# An antibody Fv against a strand edge and helix of a Saprospiraceae phage protein

The binder covered an exposed strand, its flanking loops and the face of a nearby helix on a phage protein from a Saprospiraceae bacterium. All structures were modelled, and every gain or loss in binding described here was a prediction rather than a measurement.

Target sequence: MKEPKLFEKAIDWAKKKGFSNIKANTEDYETPVKFARDGEEDQPFIPDITATRLGSKNYVEIALKTDDTARRVSKWKLLSTLAAMKSGKLFLLAPKGHKAFTVDLIKKHHINATVESI

Starting Fv: VH: QVQLVQSGAEVKKPGASVKVSCKASGYTFTDYNIHWVRQAPGQGLEWMGTISPKDGSTNYAQKFQGRVSMTRDTSTSTVYMELSSLRYEDTAVYYCARGETIRILSSNTTLLGYLAYWGQGTLVTVSS VL: QSVLTQPASVSGSPGQSITISCTGTSSDVGGYYSVSWYQQHPGKAPKLMIYEVNQRPSGVSSRFSGSKSGNTASLTISGLQAEDEADYYCFSSLSDTTFVFGGGTKLTVL

Predicted starting complex, target first:
């Protein structure tokens, strides 16, 4: 689980960018819609943040360094696809010290996303 | 290694029924849906329906409602597709395929679906 | 009758790029999240080439790519080769629990 302060920063970012209908996987917010692959229903993908702008559906993820990248890559590929289908984007919000890793990761795995600092 | 092995070719008369089997191996049988797809000679692919091996639930294309029945046997990791009241236009190769599906968890609504692993196909010929 | 419309045929010369379209109504392609593409050589089972609009399975050449804009999904094959000559089908959700294939496109490599 990500720290509530990181969620506060990410939600503030989304508000400043003009997003609305914000859902977040943190206390005091409506939890985003959960997704599951067949055979993995006990390990759902839960977006960190979802939001809309001008009818688009967007996904916003707090991007942290980690040793376990396989599950995260799968999640981000899925969310990128879902966003594209709804004319939206996947945004990866990287705190200080995490951006270079995130940029390298999405390049390596061919993930269509916008990386920004928070 | 995921494999789907189907039963052999069949020749049937109009009005009869056919039951094609699809034996799965190389994965946890109950974790993935099995779809059935047919292809008449010289024609395109036609989705027929899907079965969940976990609970046996099915969803059929409207065209086949009332004529198709899909079942499974978890003890042998096998699914079956039965098509009744056969007509000449039911002559086709019938494929089983394992479905990769993404759902909205709260409503079980299918968002994404694709067919990564296919059986070898079973030719069913309907002739007098 | 398919609700996903593909051209009946497309052709190209070796080394060229070609695009195969798959157009649905807002309730097919535009309203649903997934399109996948299948290649089928004569006498063989279909092979998954692209899933989830633009994802390539392991072992599929990077010459194959997918995209979607509005109600139209596209499969692009760059650097056409003779072995690309095949039938190509798009596949998407029709409803919450049902699916549909496009009518298919025959690709000829001249």
């Amino acid at each position: 689980m990500k720290e509530p302060k990181l969620f506060e920063k990410a939600i503030d970012w989304a508000k400043k960018k003009g997003f609305s209908n914000i859902k977040a996987n943190t206390e005091d917010y409506e939890t985003p819609v959960k997704f599951a692959r067949d055979g993995e229903e006990d390990q759902p993908f839960i977006p960190d943040i979802t939001a809309t702008r001008l009818g688009s559906k967007n996904y916003v993820e707090i991007a942290l360094k980690t040793d376990d990248t396989a599950r995260r890559v799968s999640k981000w590929k899925l969310l990128s696809t879902l966003a594209a289908m709804k004319s939206g984007k996947l945004f990866l919000l990287a705190p200080k010290g995490h951006k270079a890793f995130t940029v390298d990761l999405i390049k390596k795995h061919h993930i269509n996303a916008t990386v920004e600092s928070i | 290694q995921v494999q789907l092995v189907q039963s052999g070719a069949e020749v049937k008369k109009p009005g009869a029924s056919v039951k094609v089997s699809c034996k799965a191996s190389g994965y946890t049988f109950t974790d993935y849906n099995i779809h059935w797809v047919r292809q008449a000679p010289g024609q395109g692919l036609e989705w027929m329906g899907t079965i969940s091996p976990k609970d046996g639930s099915t969803n059929y294309a409207q065209k086949f409602q009332g004529r198709v029945s899909m079942t499974r046997d978890t003890s042998t990791s096998t699914v079956y597709m039965e098509l009744s009241s056969l007509r000449y236009e039911d002559t086709a190769v019938y494929y089983c395929a394992r479905g990769e599906t993404i759902r909205i968890l709260s409503s079980n609504t299918t968002l994404l679906g694709y067919l990564a692993y296919w059986g070898q196909g079973t030719l069913v010929t309907v002739s007098s | 009758q398919s609700v996903l419309t593909q051209p009946a045929s497309v052709s190209g010369s070796p080394g060229q790029s070609i695009t195969i379209s798959c157009t649905g109504t807002s309730s097919d392609v535009g309203g649903y999240y997934s399109v996948s593409w299948y290649q089928q050589h004569p006498g063989k089972a279909p092979k998954l080439m692209i899933y989830e609009v633009n994802q390539r399975p392991s072992g599929v050449s990077s010459r194959f790519s997918g995209s979607k804009s509005g109600n139209t999904a596209s499969l692009t094959i760059s650097g056409l080769q003779a072995e690309d000559e095949a039938d190509y089908y798009c596949f998407s959700s029709l409803s919450d629990t049902t699916f549909v294939f496009g009518g298919g496109t025959k690709l000829t490599v001249l």

Heavy- and light-chain residues carry the prefixes H: and L:, target residues carry none, and numbering is sequential along each chain.

In the starting model, CDR-H3 ran alongside the target strand, with H:T101, H:R103 and H:L105 making main-chain hydrogen bonds to D38, A36 and K34, respectively. The light chain reached R37 and the helix residues K77 and M85. Each design was built on and compared with the best so far, called the working design.

## 1. H:T101A and H:I102D

In CDR-H3, H:T101 hydrogen-bonded to D38 through both main chain and side chain, while H:I102 packed against R37 and L78. The calculation disfavored the pair of replacements, and the starting design stayed. No reliable pose emerged. Aspartate may have been costly beside nonpolar L78, but the two effects could not be separated.

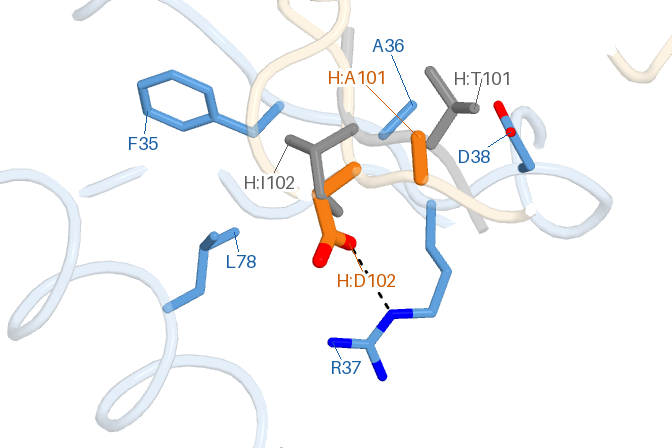
H:T101A and H:I102D near F35, A36, R37, D38 and L78, with old side chains gray, new ones orange and target residues blue. These views use one predicted model apiece and draw its polar contacts as dashes; the discussion ignores those that don't recur across predictions.

## 2. H:T101K

The threonine bonded to D38 was replaced by lysine. This design scored below the working design and was dropped. Its pose was too uncertain to interpret. Lysine could in principle pair with D38, but may have been too long for a position where the main chains meet so closely.

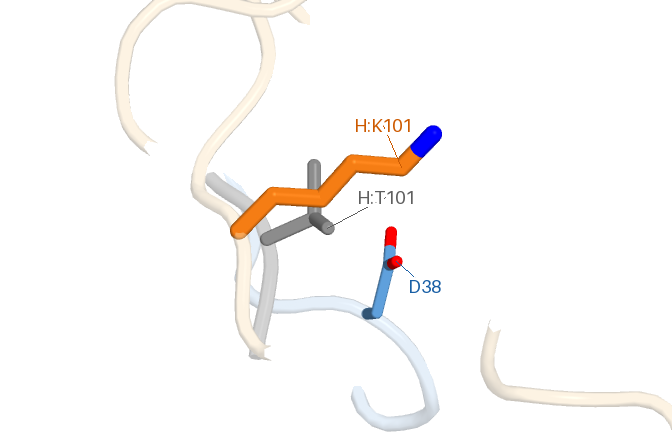
H:T101K beside D38.

## 3. H:Y114F and L:G30R

H:Y114 in CDR-H3 only grazed R37, and L:G30 in CDR-L1 had no consistent target contact. The modelled interface was essentially unchanged, so neither replacement was kept. The phenylalanine made no lasting contact and the arginine just brushed K86, suggesting that both were peripheral.

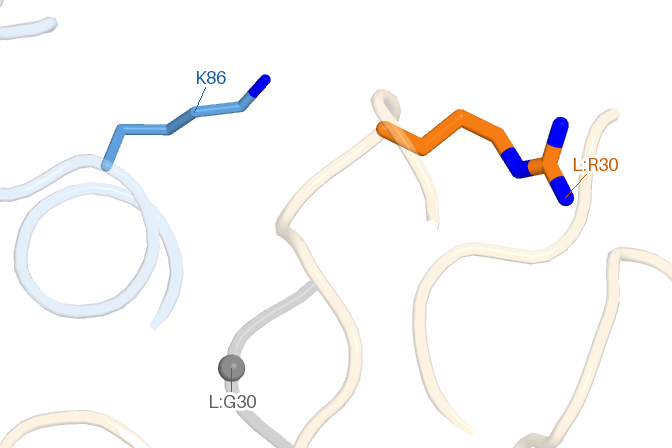
L:G30R near K86, with the old binder superposed on the new pose.

## 4. H:I102V and L:Y32F

H:I102 lay against R37 and L78, whereas L:Y32 in CDR-L1 had no regular partner on the target. The calculation favored this combination, which became the working design. Valine kept the same packing with one carbon fewer, and L:F32 remained out of contact. A compact β-branched residue plausibly suited this strand-like segment, but the contacts did not reveal which replacement helped.

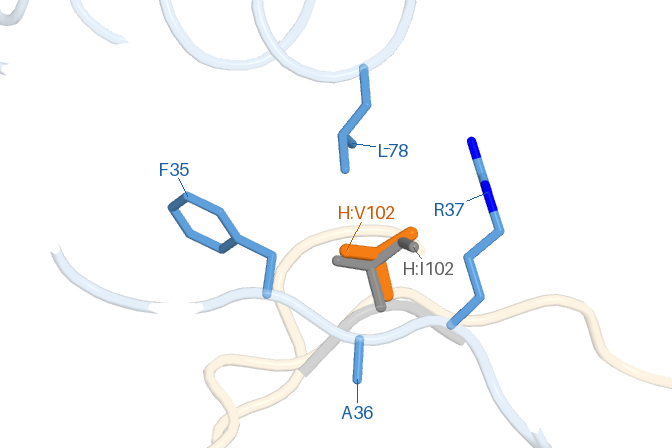
H:I102V among F35, A36, R37 and L78.

## 5. H:R103K and H:L105F

Besides their main-chain bonds, H:R103 now formed salt bridges with D38 and E41, and H:L105 packed on K34, E41 and P44. With both replaced, the modelled interface deteriorated and the design was set aside. The main-chain bonds survived, but lysine made neither salt bridge and phenylalanine lost E41. Lysine probably lacked the reach and geometry of the guanidinium group, although phenylalanine may have shared the blame.

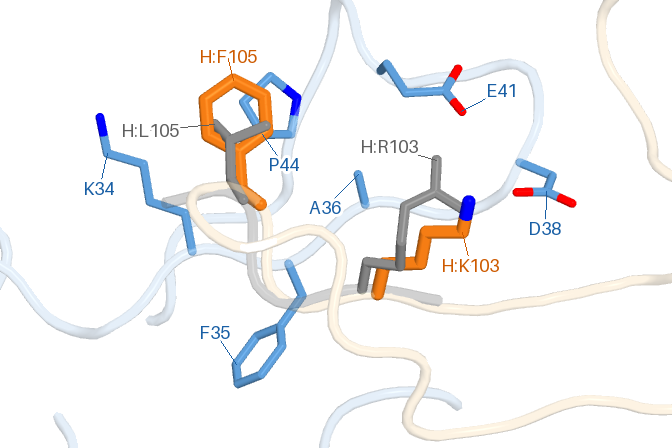
H:R103K and H:L105F with K34, F35, A36, D38, E41 and P44.

## 6. H:L105F and L:Y33D

The leucine resting on K34, E41 and P44 was replaced together with L:Y33, the CDR-L1 residue packed on M85. The design scored far below the working design and was discarded. It gave no dependable pose. A carboxylate would be a poor substitute for a ring against methionine, though the contribution of H:L105F remained unknown.

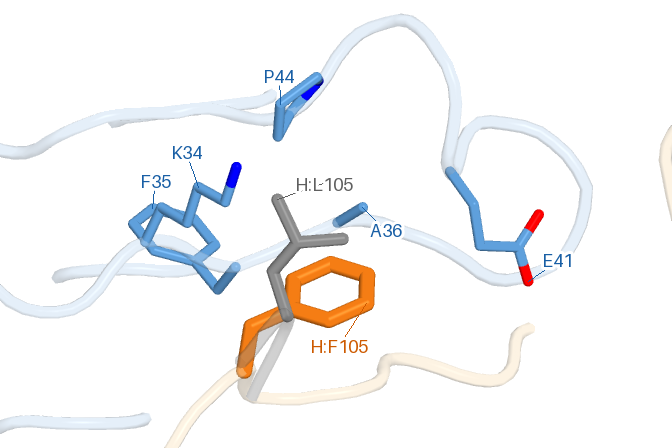
H:L105F near K34, F35, A36, E41 and P44.

## 7. H:R103I

Here the arginine bridging D38 and E41 was replaced alone. The calculation disfavored isoleucine, and arginine stayed. H:I103 kept the main-chain bond to A36 and packed on that residue, which apparently did not compensate for leaving the acidic side chains without their partner.

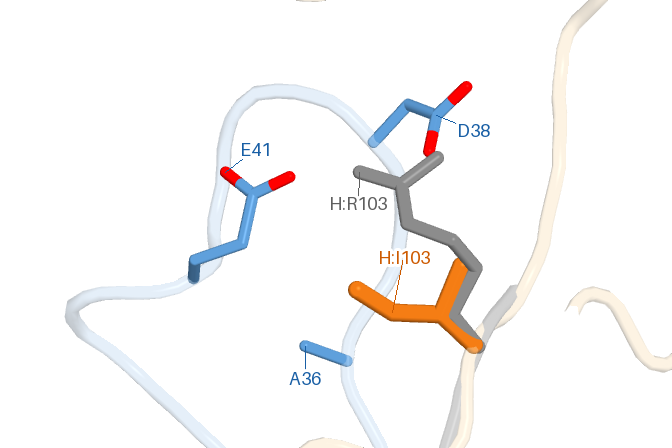
H:R103I with A36, D38 and E41.

## 8. H:I104V

H:I104 in CDR-H3 covered the hydrophobic pair V33 and F35. The design scored level with the working design and was not adopted. Valine reached both residues, so the extra carbon of isoleucine seemed to add little.

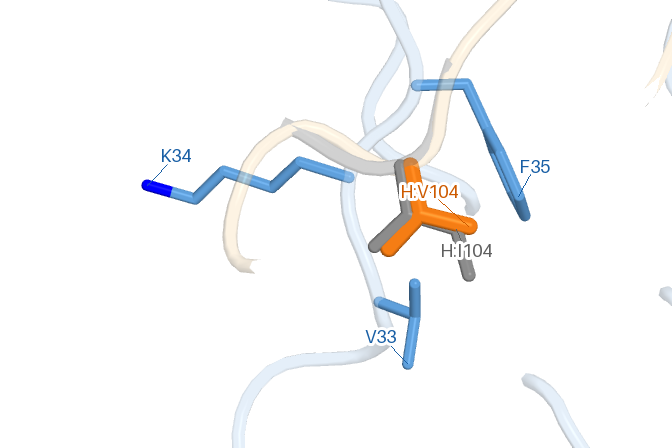
H:I104V against V33, K34 and F35.

## 9. H:Y32H and H:T101A

Both old residues touched D38, H:Y32 by packing from CDR-H1 and H:T101 by hydrogen bonding. The modelled interface improved, and both replacements entered the working design. Histidine still packed on D38 and alanine bonded to it through the main chain, although H:R103 lost its salt bridge to E41.

The threonine hydroxyl was evidently dispensable in this setting, which cast more suspicion on H:I102D in design 1. Smaller side chains may have accommodated D38 more easily, but neither replacement could be credited alone.

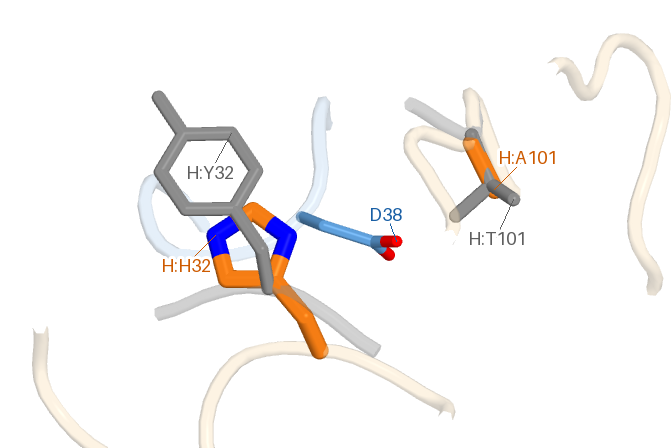
H:Y32H and H:T101A around D38.

## 10. L:N54S

L:N54 in CDR-L2 made no persistent contact with the target. Serine scored above it and was carried into the working design. It made no such contact either, so direct interactions did not explain the gain. An indirect effect on neighboring L:Q55, which faced K77, was conceivable.

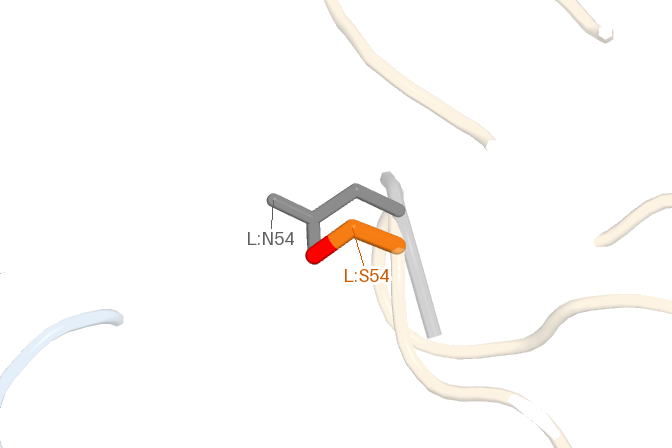
L:N54S, with no target residue close enough to be drawn.

## 11. H:I104V and L:Y33S

H:I104 lay on V33 and F35, while L:Y33 by now packed on T81, A84 and M85 and hydrogen-bonded to the A84 backbone. This design was disfavored by the calculation and left behind. Valine kept its partners, but serine scarcely reached M85. H:L112 gained packing on L82, and H:D31 no longer sat near the like-charged E41. Since H:I104V had been neutral earlier, the missing tyrosine was the likelier cause.

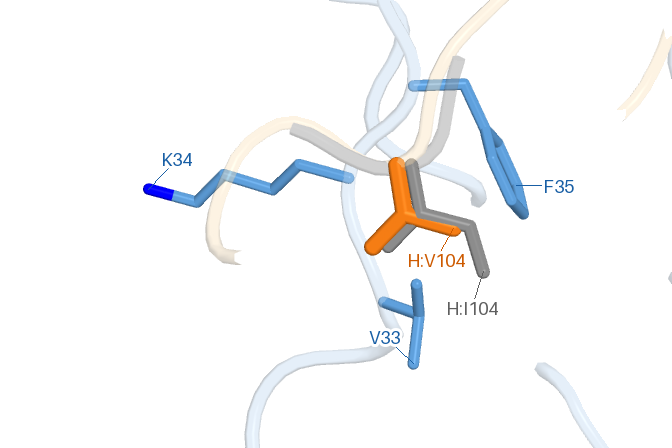
H:I104V beside V33, K34 and F35.

## 12. H:E100Q and H:I104V

H:E100 in CDR-H3 made only glancing contact with D38, and H:I104 covered V33 and F35. The pair scored below the working design and was not retained. Glutamine gained a hydrogen bond to the D38 backbone, while valine now packed only on F35. Removing an acid near D38 might have been expected to help; the lost V33 contact or a change within the loop may have outweighed it.

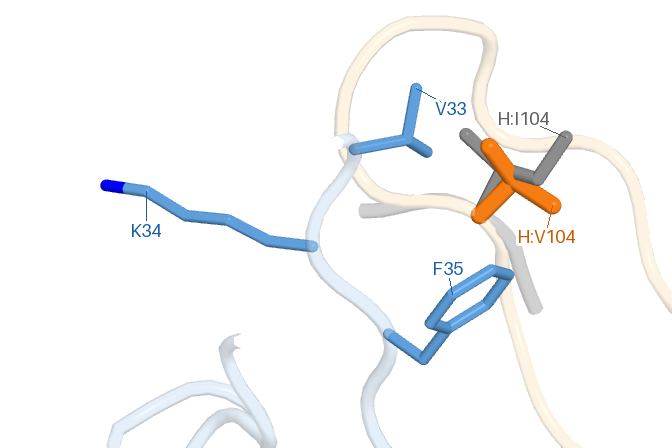
H:I104V with V33, K34 and F35.

## 13. L:G30W

This CDR-L1 glycine had no stable contact with the target. Tryptophan was neither favored nor disfavored, and glycine stayed. The indole packed on M85, but a contact at the rim may have been worth no more than the cost of accommodating so large a residue.

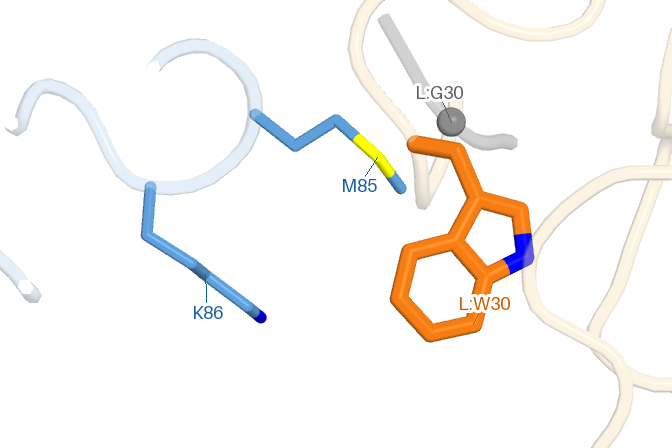
L:G30W near M85 and K86.

## 14. L:G31R

The adjacent glycine also lay out of regular contact. The modelled interface deteriorated with arginine, which was not kept. It found no target partner, and H:D31 was no longer close to E41, so the contacts offered no explanation. The loop may have needed the conformational freedom of glycine.

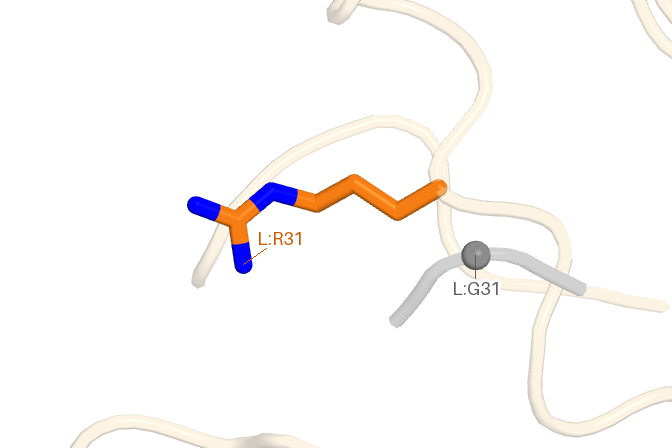
L:G31R, with the old binder superposed on the new pose and no target residue near enough to be drawn.

## 15. H:R103T

At this stage H:R103 had its salt bridge to D38 and its main-chain bond to A36. The calculation strongly disfavored threonine, leaving the working design in place. The main-chain bond persisted and H:L105 gained packing on A36, but the salt bridge was gone. As with lysine and isoleucine, losing that ion pair was the probable cost.

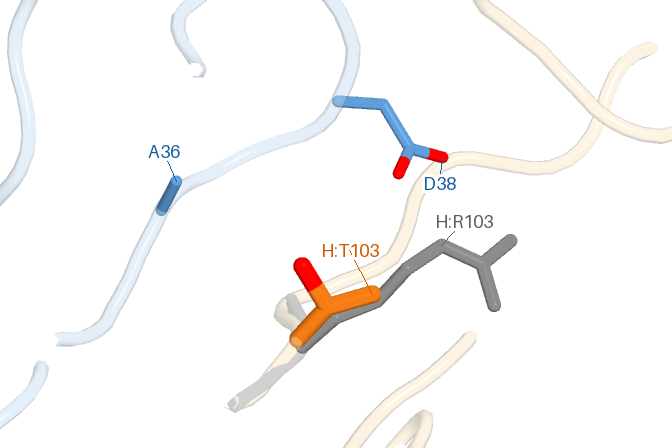
H:R103T beside A36 and D38.

## 16. H:S52N and L:Y33S

H:S52 in CDR-H2 had no consistent target partner, whereas L:Y33 spanned T81, A84 and M85. The design scored below the working design and was dropped. Asparagine stayed out of contact. L:S33 packed on M85 and hydrogen-bonded to its backbone, and H:L112 picked up L82, but these gains apparently could not replace the broader coverage of the ring.

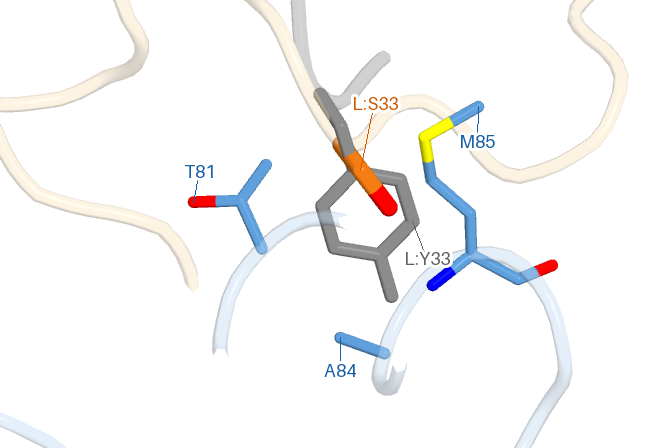
L:Y33S against T81, A84 and M85.

## 17. L:Y33S

The tyrosine lying across T81, A84 and M85 was replaced on its own. The modelled interface deteriorated, and tyrosine was retained. Serine kept only the M85 packing and lost the hydrogen bond to A84. H:L112 again gained L82 and H:D31 was clear of E41, without rescuing the design. This replacement alone could therefore plausibly account for the losses in designs 11 and 16.

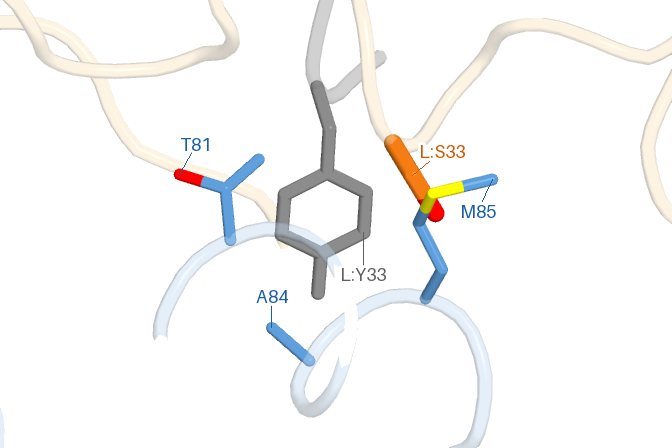
L:Y33S alone, with T81, A84 and M85.

## The final design

Design 10 was the best overall, carrying H:Y32H, H:T101A, H:I102V, L:Y32F and L:N54S. It scored far above the starting design, and its interface was predicted with confidence.

Final Fv: VH: QVQLVQSGAEVKKPGASVKVSCKASGYTFTDHNIHWVRQAPGQGLEWMGTISPKDGSTNYAQKFQGRVSMTRDTSTSTVYMELSSLRYEDTAVYYCARGEAVRILSSNTTLLGYLAYWGQGTLVTVSS VL: QSVLTQPASVSGSPGQSITISCTGTSSDVGGFYSVSWYQQHPGKAPKLMIYEVSQRPSGVSSRFSGSKSGNTASLTISGLQAEDEADYYCFSSLSDTTFVFGGGTKLTVL

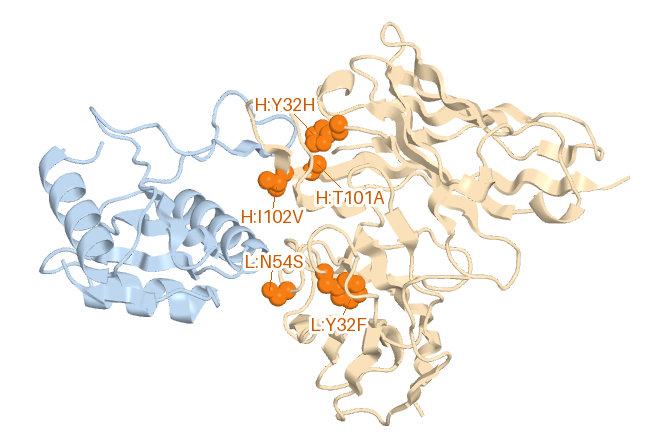
The final complex, with the target pale blue, the binder pale orange and the side chains that differ from the start as orange spheres.

## What the predictions favored on this target

The favored designs paired the CDR-H3 main chain with K34, A36 and D38. Along that segment they had a small residue at H:101, a compact hydrophobe at H:102 against R37 and L78, and arginine at H:103 to pair with D38. Isoleucine at H:104 covered V33 and F35, with valine equivalent when tried alone, and leucine at H:105 rested on K34, E41 and P44.

On the helix, the predictions favored tyrosine at L:33, which provided both a broad ring and a hydrogen bond to the A84 backbone. H:L111 on F35 and L82, H:L112 on T81 and M85, and the L:Q55 hydrogen bond to K77 also supported the final model, but were never varied. Histidine at H:32 and phenylalanine at L:32 were favored only as members of pairs, and serine at L:54 for no visible reason.

The calculations argued against replacing H:R103, shrinking L:Y33 to serine, or introducing lysine at H:101 or arginine at L:31. Aspartate at H:102 or L:33 and phenylalanine at H:105 were also suspect, though tested only in combination. Extra bulk at the peripheral L:30 brought no predicted benefit.